# Editing a helical minibinder against a Rhodospirillales ferredoxin

The starting design is an 82-residue minibinder that lays its first and third helices across the helical surface of its target, a ferredoxin from Rhodospirillales.

Target sequence: MPLSDCIDACELAHRACTESVIHGMQQGGSAAEWELVQLLLDCADINETAADFMLRSSRLHHLTCQVAAEVSDKCASACEKLAKEDVRLKECAEACRRAATACRKTIKN

Starting design: SPSPEMRKKTNEARIETYKELAEYLLEQKDKLSPEQKEKLERAIDILDNAEKKAEDISPEELQAIVATVSAVLGLVLKSLLQ

This is the structural model for those sequences.
Amino acid sequence: MPLSDCIDACELAHRACTESVIHGMQQGGSAAEWELVQLLLDCADINETAADFMLRSSRLHHLTCQVAAEVSDKCASACEKLAKEDVRLKECAEACRRAATACRKTIKN
Amino acid sequence: SPSPEMRKKTNEARIETYKELAEYLLEQKDKLSPEQKEKLERAIDILDNAEKKAEDISPEELQAIVATVSAVLGLVLKSLLQ
């Protein structure tokens, strides 16, 4: 997988998680719980950091990609549990899963 | 190495994403302290200026902007939701 594809996946996850914070506050209920919002913020942050390491060709990018993959899967699982028919949360989960997959492929290369 | 175009694309997307959240939080005025409102307004001003300079912003400058703005947004969100 090209490193640029992994960067793009991480940037998409960053945006999707941040927009899901807005969406969750608009929905209220479980989608606005601080525990979920904090996970979305953590996921956005680690994907941004992983993208930054890759953008500057850091030799340590495998470490941030490993954390990003694990956090992105946790975030995706949380979004999936709440999604039901919520398209925004389903899309966020999908973006997080794609970022996790991309990061794992980058680690193996 | 990633291209200058990819770095520009990334910078623009991040600035836009942070602006969306910051602007949303500012709309919650009734729940904001005066200090939080001022910090959000300043964060939006920083992001507006960064958007105008996106092609000329070094990675280091963007990182500093993002760190400052992200900290403000996180603290405001924690205050509003806890």

The binder's first helix begins near the target's Ile7 and Leu55, then crosses a charged region that includes the target's Glu11, Arg15, Glu48 and Asp52. Farther along, binder Leu21 and Tyr24 rest against the target's Ile22. From the third helix, binder Leu77 and Leu81 cover a nonpolar patch around the target's Met25, Trp34 and Leu41.

All structures and outcomes here are computed predictions, with no laboratory measurement behind them. Each variant is made by editing binder residues in the best design so far.

## Isoleucine in place of Tyr24

Binder Tyr24 lies against the target's Ile22, Met25 and Gln26. With isoleucine here, the binder likely ranks far below the starting design, and the edit is dropped. The variant cannot be placed reliably on the target. A short, branched side chain may be unable to cover the surface that a flat ring spans.

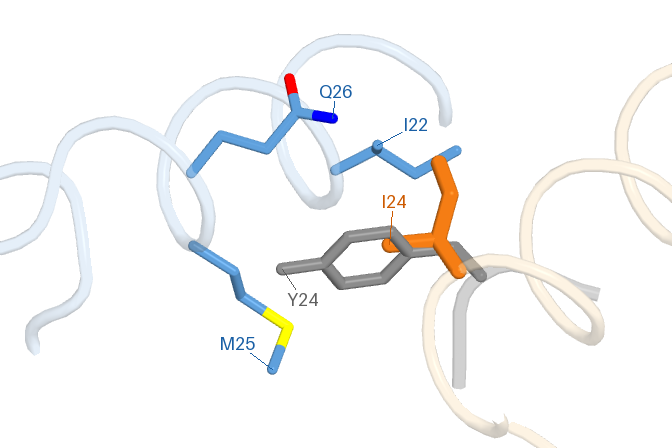
Isoleucine in place of Tyr24, laid onto the earlier design's pose, with the old side chain gray, the new one orange and the target's Ile22, Met25 and Gln26 blue. Each close-up shows one of several predicted models, with close polar atoms joined by dashes; the description keeps to bonds found in a majority of the models.

## Glutamine in place of Met6, lysine in place of Arg14

Binder Met6 touches the target's Ser4, Ile7 and Leu55, while Arg14 forms salt bridges with the target's Glu11, Glu48 and Asp52. Swapping in glutamine and lysine is predicted to leave a weaker binder, so neither is kept. Gln6 hydrogen-bonds to the target's Ser4 and Asp8 but leaves its Leu55. Lys14 loses target Glu11, and binder Lys9 loses its bridge to target Asp8. Either edit could be responsible.

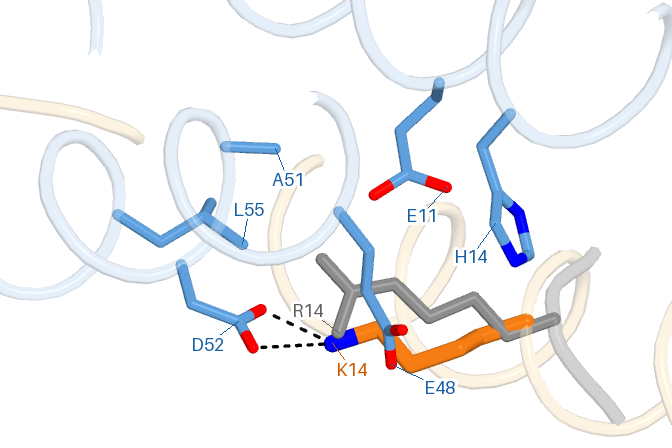
Lysine in place of Arg14, near the target's Glu11, Glu48 and Asp52.

## Methionine in place of Leu21

Binder Leu21 sits against the target's Thr18 and Ile22. The methionine variant's predicted affinity sinks far below that of the starting design, which stays. No dependable binding arrangement emerges. Both side chains are nonpolar, so leucine's compact, branched shape probably matters here.

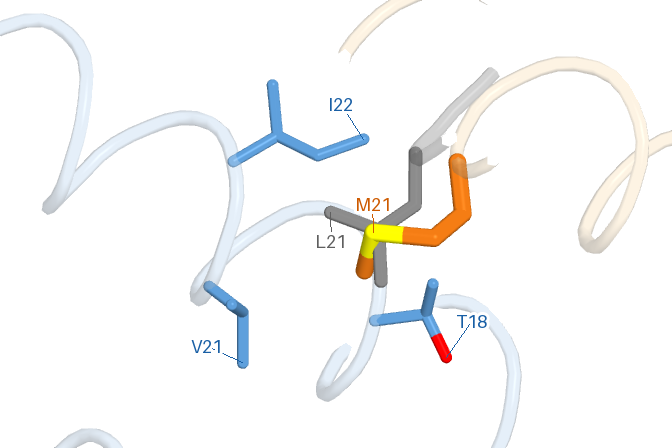
Methionine in place of Leu21, beside the target's Thr18, Val21 and Ile22.

## Phenylalanine in place of Tyr24, serine in place of Val66

Binder Tyr24 covers the target's Ile22, Met25 and Gln26, while Val66, in the third helix, only grazes target Glu48. The prediction is that the pair enhances binding, and both edits are carried forward. Phe24 preserves the ring's contacts, suggesting that the hydroxyl is dispensable. Ser66 hydrogen-bonds to target Glu48, and binder Gln63 to target Arg56. Serine plausibly suits an acidic neighbor better than valine does, though the two edits' contributions cannot be separated.

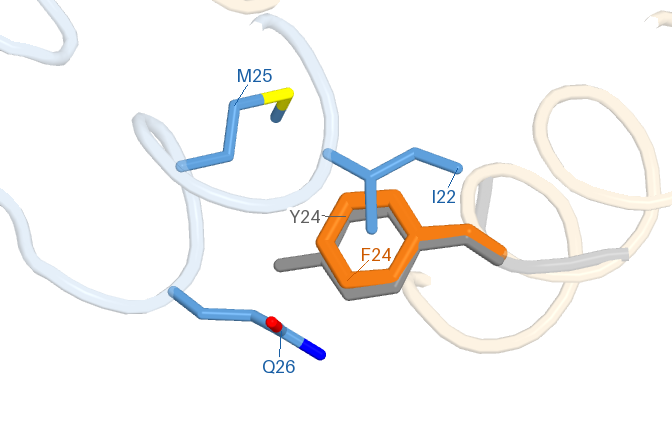
Phenylalanine in place of Tyr24, with the target's Ile22, Met25 and Gln26.

## Valine in place of Arg7, lysine in place of Arg14

Binder Arg7 now just brushes target Leu55, and Arg14 pairs with the target's Glu11, Glu48 and Asp52. With valine and lysine, the binder likely ranks below the best design so far, and both are set aside. Val7 remains marginal, while Lys14 holds the target's Glu48 and Asp52 but not its Glu11. That loss may outweigh new packing nearby, although a cost from valine, which favors helices less, is also possible.

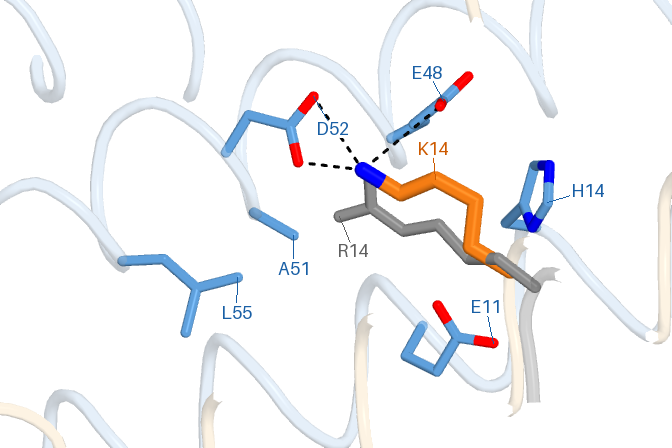
Lysine in place of Arg14, among the target's Glu11, Glu48, Asp52 and Leu55.

## Isoleucine in place of both Glu20 and Phe24

Binder Glu20 forms a salt bridge with target Arg15 but lies near the like-charged target Glu19. Phe24 covers the target's Ile22, Met25 and Gln26. Swapping in both isoleucines is expected to leave a far weaker binder, and the pair is discarded. The model finds no convincing placement. The earlier isoleucine at position 24 suggests that losing the ring could be enough, leaving the effect of Ile20 unknown.

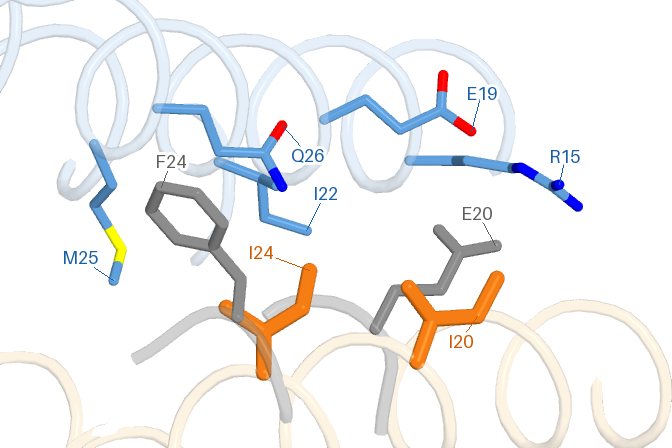
Isoleucine in place of Glu20 and Phe24, with the target's Arg15, Glu19, Ile22 and Met25.

## Aspartate in place of Thr17

Binder Thr17, midway along the first helix, touches the target's His14, Arg15 and Thr18. The aspartate variant's predicted affinity stays about level with the best design so far, and the edit is not adopted. Asp17 gains a hydrogen bond to target His14 and a salt bridge to target Arg15. However, binder Glu20 loses its bridge to that arginine, and binder Gln63 releases target Arg56, so gains and losses may cancel.

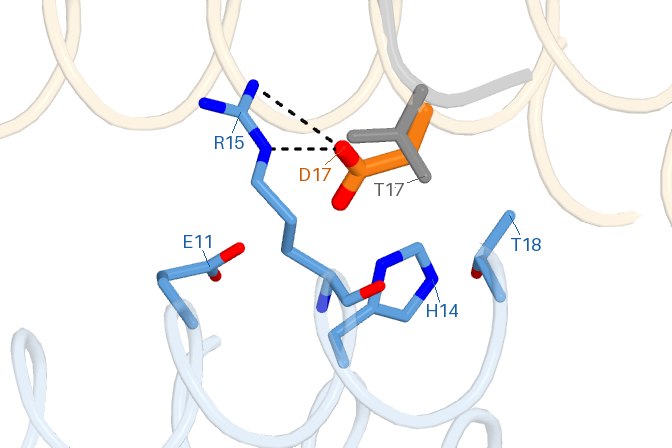
Aspartate in place of Thr17, beside the target's His14, Arg15 and Thr18.

## Isoleucine in place of both Pro2 and Leu81

Binder Pro2, in the opening loop, touches target Leu55, and Leu81 rests on the target's Trp34 and Val37. In the prediction, this pair reduces binding, so it is dropped. Both isoleucines keep those partners, with Ile2 adding target Ile7 and Ile81 adding target Met25, which binder Leu25 no longer touches. These contacts do not clearly explain the decline.

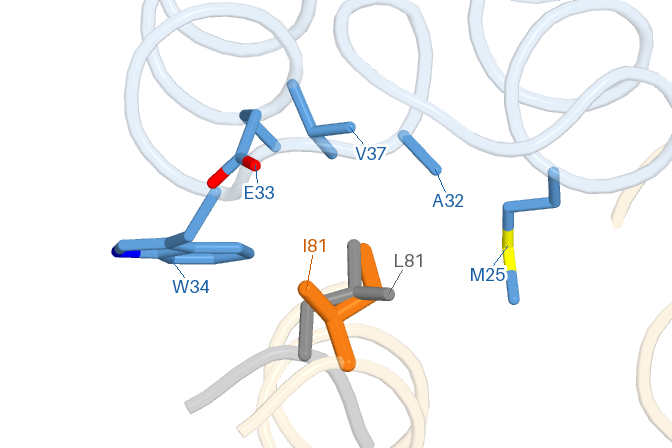
Isoleucine in place of Leu81, with the target's Met25, Trp34 and Val37.

## Serine in place of Thr17, glycine in place of Leu21

Binder Thr17 meets the target's His14, Arg15 and Thr18, and Leu21, a turn away, meets the target's Thr18 and Ile22. With serine and glycine, the binder likely ranks far below the best design so far, and neither is retained. Its position on the target becomes uncertain. Glycine removes a nonpolar side chain and can loosen a helix, making it the likelier cause, but serine may contribute.

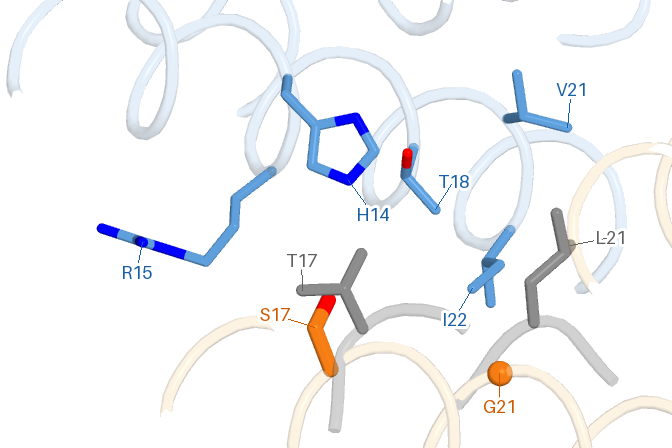
Serine in place of Thr17 and glycine in place of Leu21, near the target's Arg15, Thr18 and Ile22.

## Asparagine in place of Tyr18

Binder Tyr18 leans on the target's His14 and Glu48 and hydrogen-bonds to the latter. Swapping in asparagine is predicted to leave a weaker binder, so the edit is rejected. Asn18 makes no lasting contact with the target. Although it can form hydrogen bonds, it is probably too short to reach these partners well.

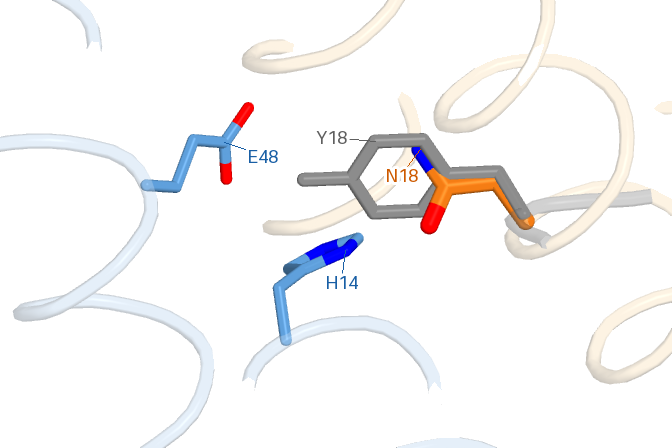
Asparagine in place of Tyr18, with the target's His14 and Glu48.

## Aspartate in place of Thr17, phenylalanine in place of Leu81

Binder Thr17 contacts the target's His14, Arg15 and Thr18, while Leu81 contacts the target's Trp34 and Val37. This variant's modelled affinity falls far below the best design so far, and it is discarded. Asp17 again takes over target Arg15 from binder Glu20. Phe81 additionally reaches the target's Met25 and Ala32, but binder Gln82 loses target Trp34. Since aspartate alone changes little, suspicion falls on phenylalanine, whose ring may fit this patch poorly.

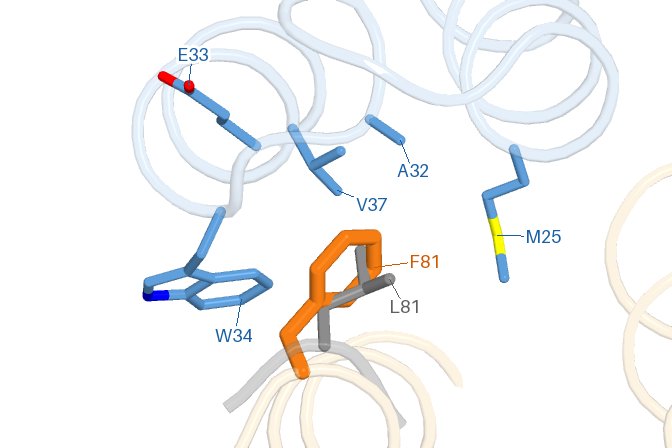
Phenylalanine in place of Leu81, beside the target's Met25, Ala32, Trp34 and Val37.

## Asparagine in place of Tyr18, methionine in place of Leu81

Binder Tyr18 engages the target's His14 and Glu48, and Leu81 the target's Trp34 and Val37. The predicted effect is greatly reduced binding, and neither edit is kept. Asn18 hardly reaches its neighbors on the target. Met81 adds target Met25, while binder Leu25 and Gln82 lose their packing. The decline exceeds that with asparagine alone, suggesting that methionine also substitutes poorly for Leu81.

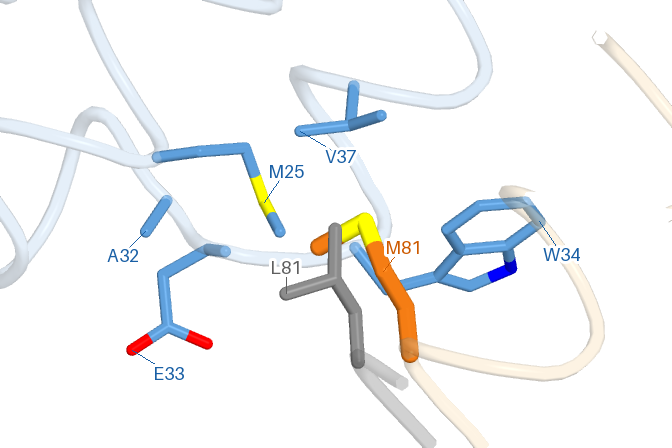
Methionine in place of Leu81, near the target's Met25, Trp34 and Val37.

## Lysine in place of Tyr18

Binder Tyr18 touches target His14 and offers a neutral hydroxyl to target Glu48. With lysine here, the binder likely ranks above the best design so far, and the edit is carried forward. Lys18 forms a salt bridge with target Glu48, although binder Glu16 and Glu20 lose theirs with target Arg15. Lysine has the reach that asparagine lacks, and its positive charge probably suits this acidic site better than tyrosine does.

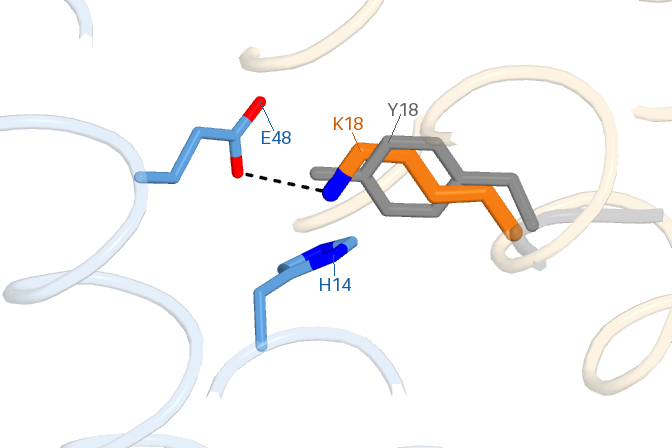
Lysine in place of Tyr18, beside the target's His14 and Glu48.

## Aspartate in place of Thr17, next to Lys18

Binder Thr17 still lies against the target's His14, Arg15 and Thr18. Swapping in aspartate is expected to leave an about equally good binder, so threonine stays. Asp17 hydrogen-bonds to the target's His14 and Arg15 backbone, and both it and binder Glu16 form salt bridges with that arginine. The cost of stripping water from charged groups may offset these additions.

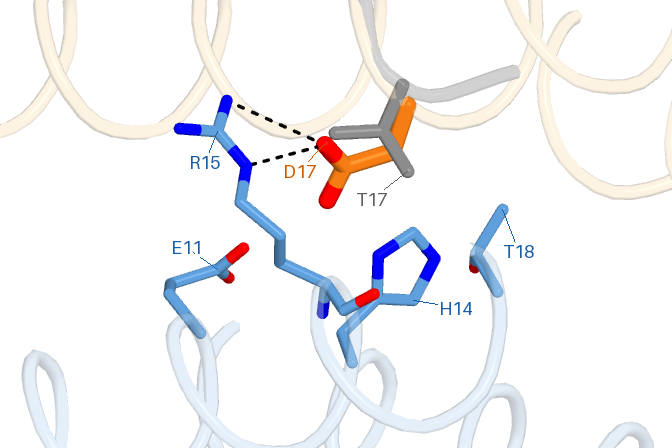
Aspartate in place of Thr17, with the target's Glu11, His14, Arg15 and Thr18.

## Aspartate in place of Gln36

Binder Gln36 sits in the second helix and has no persistent partner on the target. The aspartate variant's computed affinity stays roughly level with the best design so far, and the edit is not taken up. Asp36 is likewise out of contact, which probably explains the small effect, despite a new hydrogen bond between binder Gln63 and target Asp52.

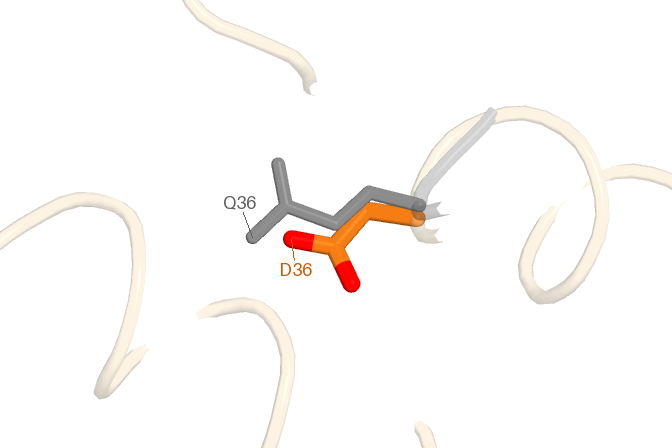
Aspartate in place of Gln36, with no target residue close enough to be drawn.

## Glutamine in place of Lys18, tyrosine in place of Leu80

Binder Lys18 pairs with target Glu48, while Leu80, in the third helix, skims target Met25. The prediction is that these edits sharply reduce binding, and both are dropped. Tyr80 settles against target Met25, but Gln18 has no stable contact, and binder Arg14 loses its hydrogen bond to the backbone of target Glu48. The missing charge is a plausible cause, though tyrosine's bulk could share the blame.

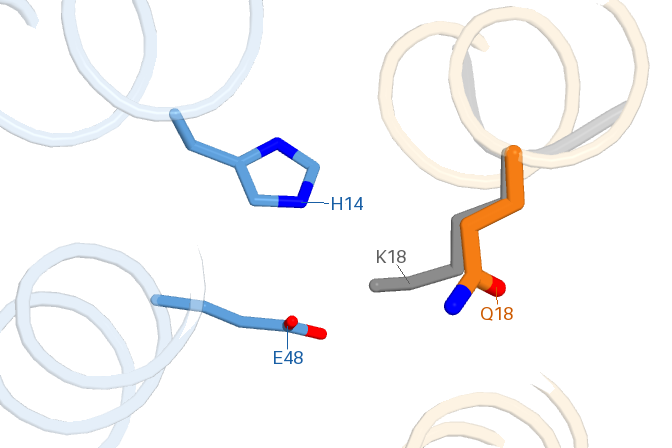
Glutamine in place of Lys18, near the target's His14 and Glu48.

## Isoleucine in place of Thr10, alanine in place of Leu77

Binder Thr10 touches the target's Glu11 and Leu55, and Leu77 nestles among the target's Val21, Met25, Val37 and Leu41. With isoleucine and alanine, the binder likely ranks alongside the best design so far, which is retained. Ile10 meets the target's Ile7 and Glu11. Ala77 gives up most of leucine's packing, while binder Leu80 and Leu81 pick up the target's Met25 and Ala32, respectively. Those shifts, or Ile10, may compensate for the smaller side chain.

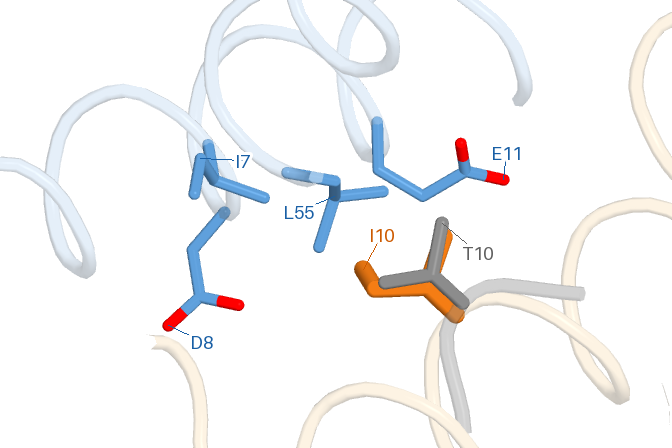
Isoleucine in place of Thr10, with the target's Ile7, Asp8, Glu11 and Leu55.

## Isoleucine in place of Thr10, lysine in place of Arg14

Binder Thr10 rests on the target's Glu11 and Leu55. A turn along, Arg14 touches target His14 and bridges to the target's Glu11, Glu48 and Asp52. Swapping in isoleucine and lysine is predicted to leave a stronger binder, and both are kept. Ile10 spans the target's Ile7, Glu11 and Leu55, while Lys14 retains the bridges to target Glu48 and Asp52.

Earlier variants with Lys14 fare worse, so context seems to matter. Here Ile10 may make up for lysine's lost contact with target Glu11, and binder Lys18 is now present too. Neither edit is tested alone, so the credit belongs to the pair.

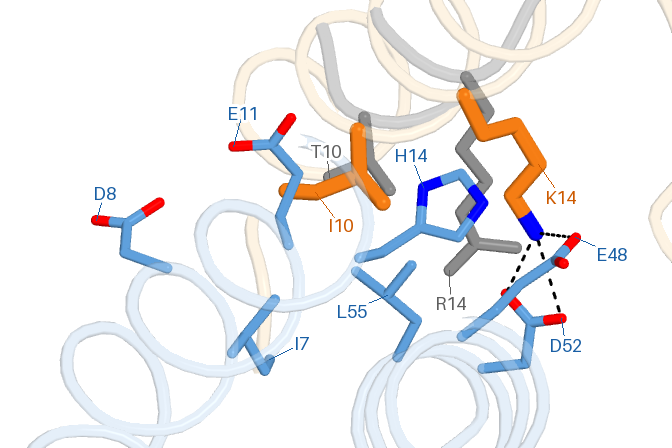
Isoleucine in place of Thr10 and lysine in place of Arg14, with the target's Ile7, Glu11, Glu48, Asp52 and Leu55.

## The resulting design

The best design overall carries Ile10, Lys14, Lys18, Phe24 and Ser66. It is predicted to bind far better than the starting design, and its interface is modelled with confidence.

Final sequence: SPSPEMRKKINEAKIETKKELAEFLLEQKDKLSPEQKEKLERAIDILDNAEKKAEDISPEELQAISATVSAVLGLVLKSLLQ

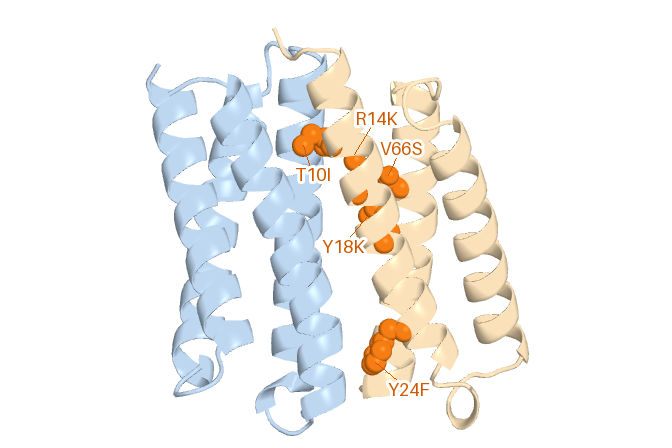
The whole final complex, with the target pale blue, the binder pale orange and the side chains that differ from the start as orange spheres.

## What this target wants from a binder

Around the target's Ile22 and Met25, the predictions favor particular nonpolar shapes: leucine at binder position 21 and an aromatic ring at 24. Methionine at 21 or isoleucine at 24 is enough to cause a large predicted loss. Against the target's Trp34 and Val37, leucine remains the preferred residue at binder position 81. Variants with isoleucine, phenylalanine or methionine there all fare worse despite reaching additional target residues, though each carries a second edit. Binder Leu77 appears more forgiving, at least when Ile10 accompanies the change.

At the target's Glu48 and Asp52, the predictions favor long, positive side chains at binder positions 14 and 18. Lys18 has the clearest support, while neutral amides that lose hold of target Glu48 are best avoided there. A small hydrogen-bond donor at binder position 66 is favored together with Phe24. Lysine at 14 is favored only in the design that also has Lys18 and the nonpolar Ile10, which reaches the target's Ile7 and Leu55.

The predictions show little benefit from an acid at binder position 17, even though it pairs with target Arg15, or at the distant position 36. They favor preserving the nonpolar fit of binder Leu21, Phe24 and Leu81 while bringing positive charge within reach of the target's Glu48.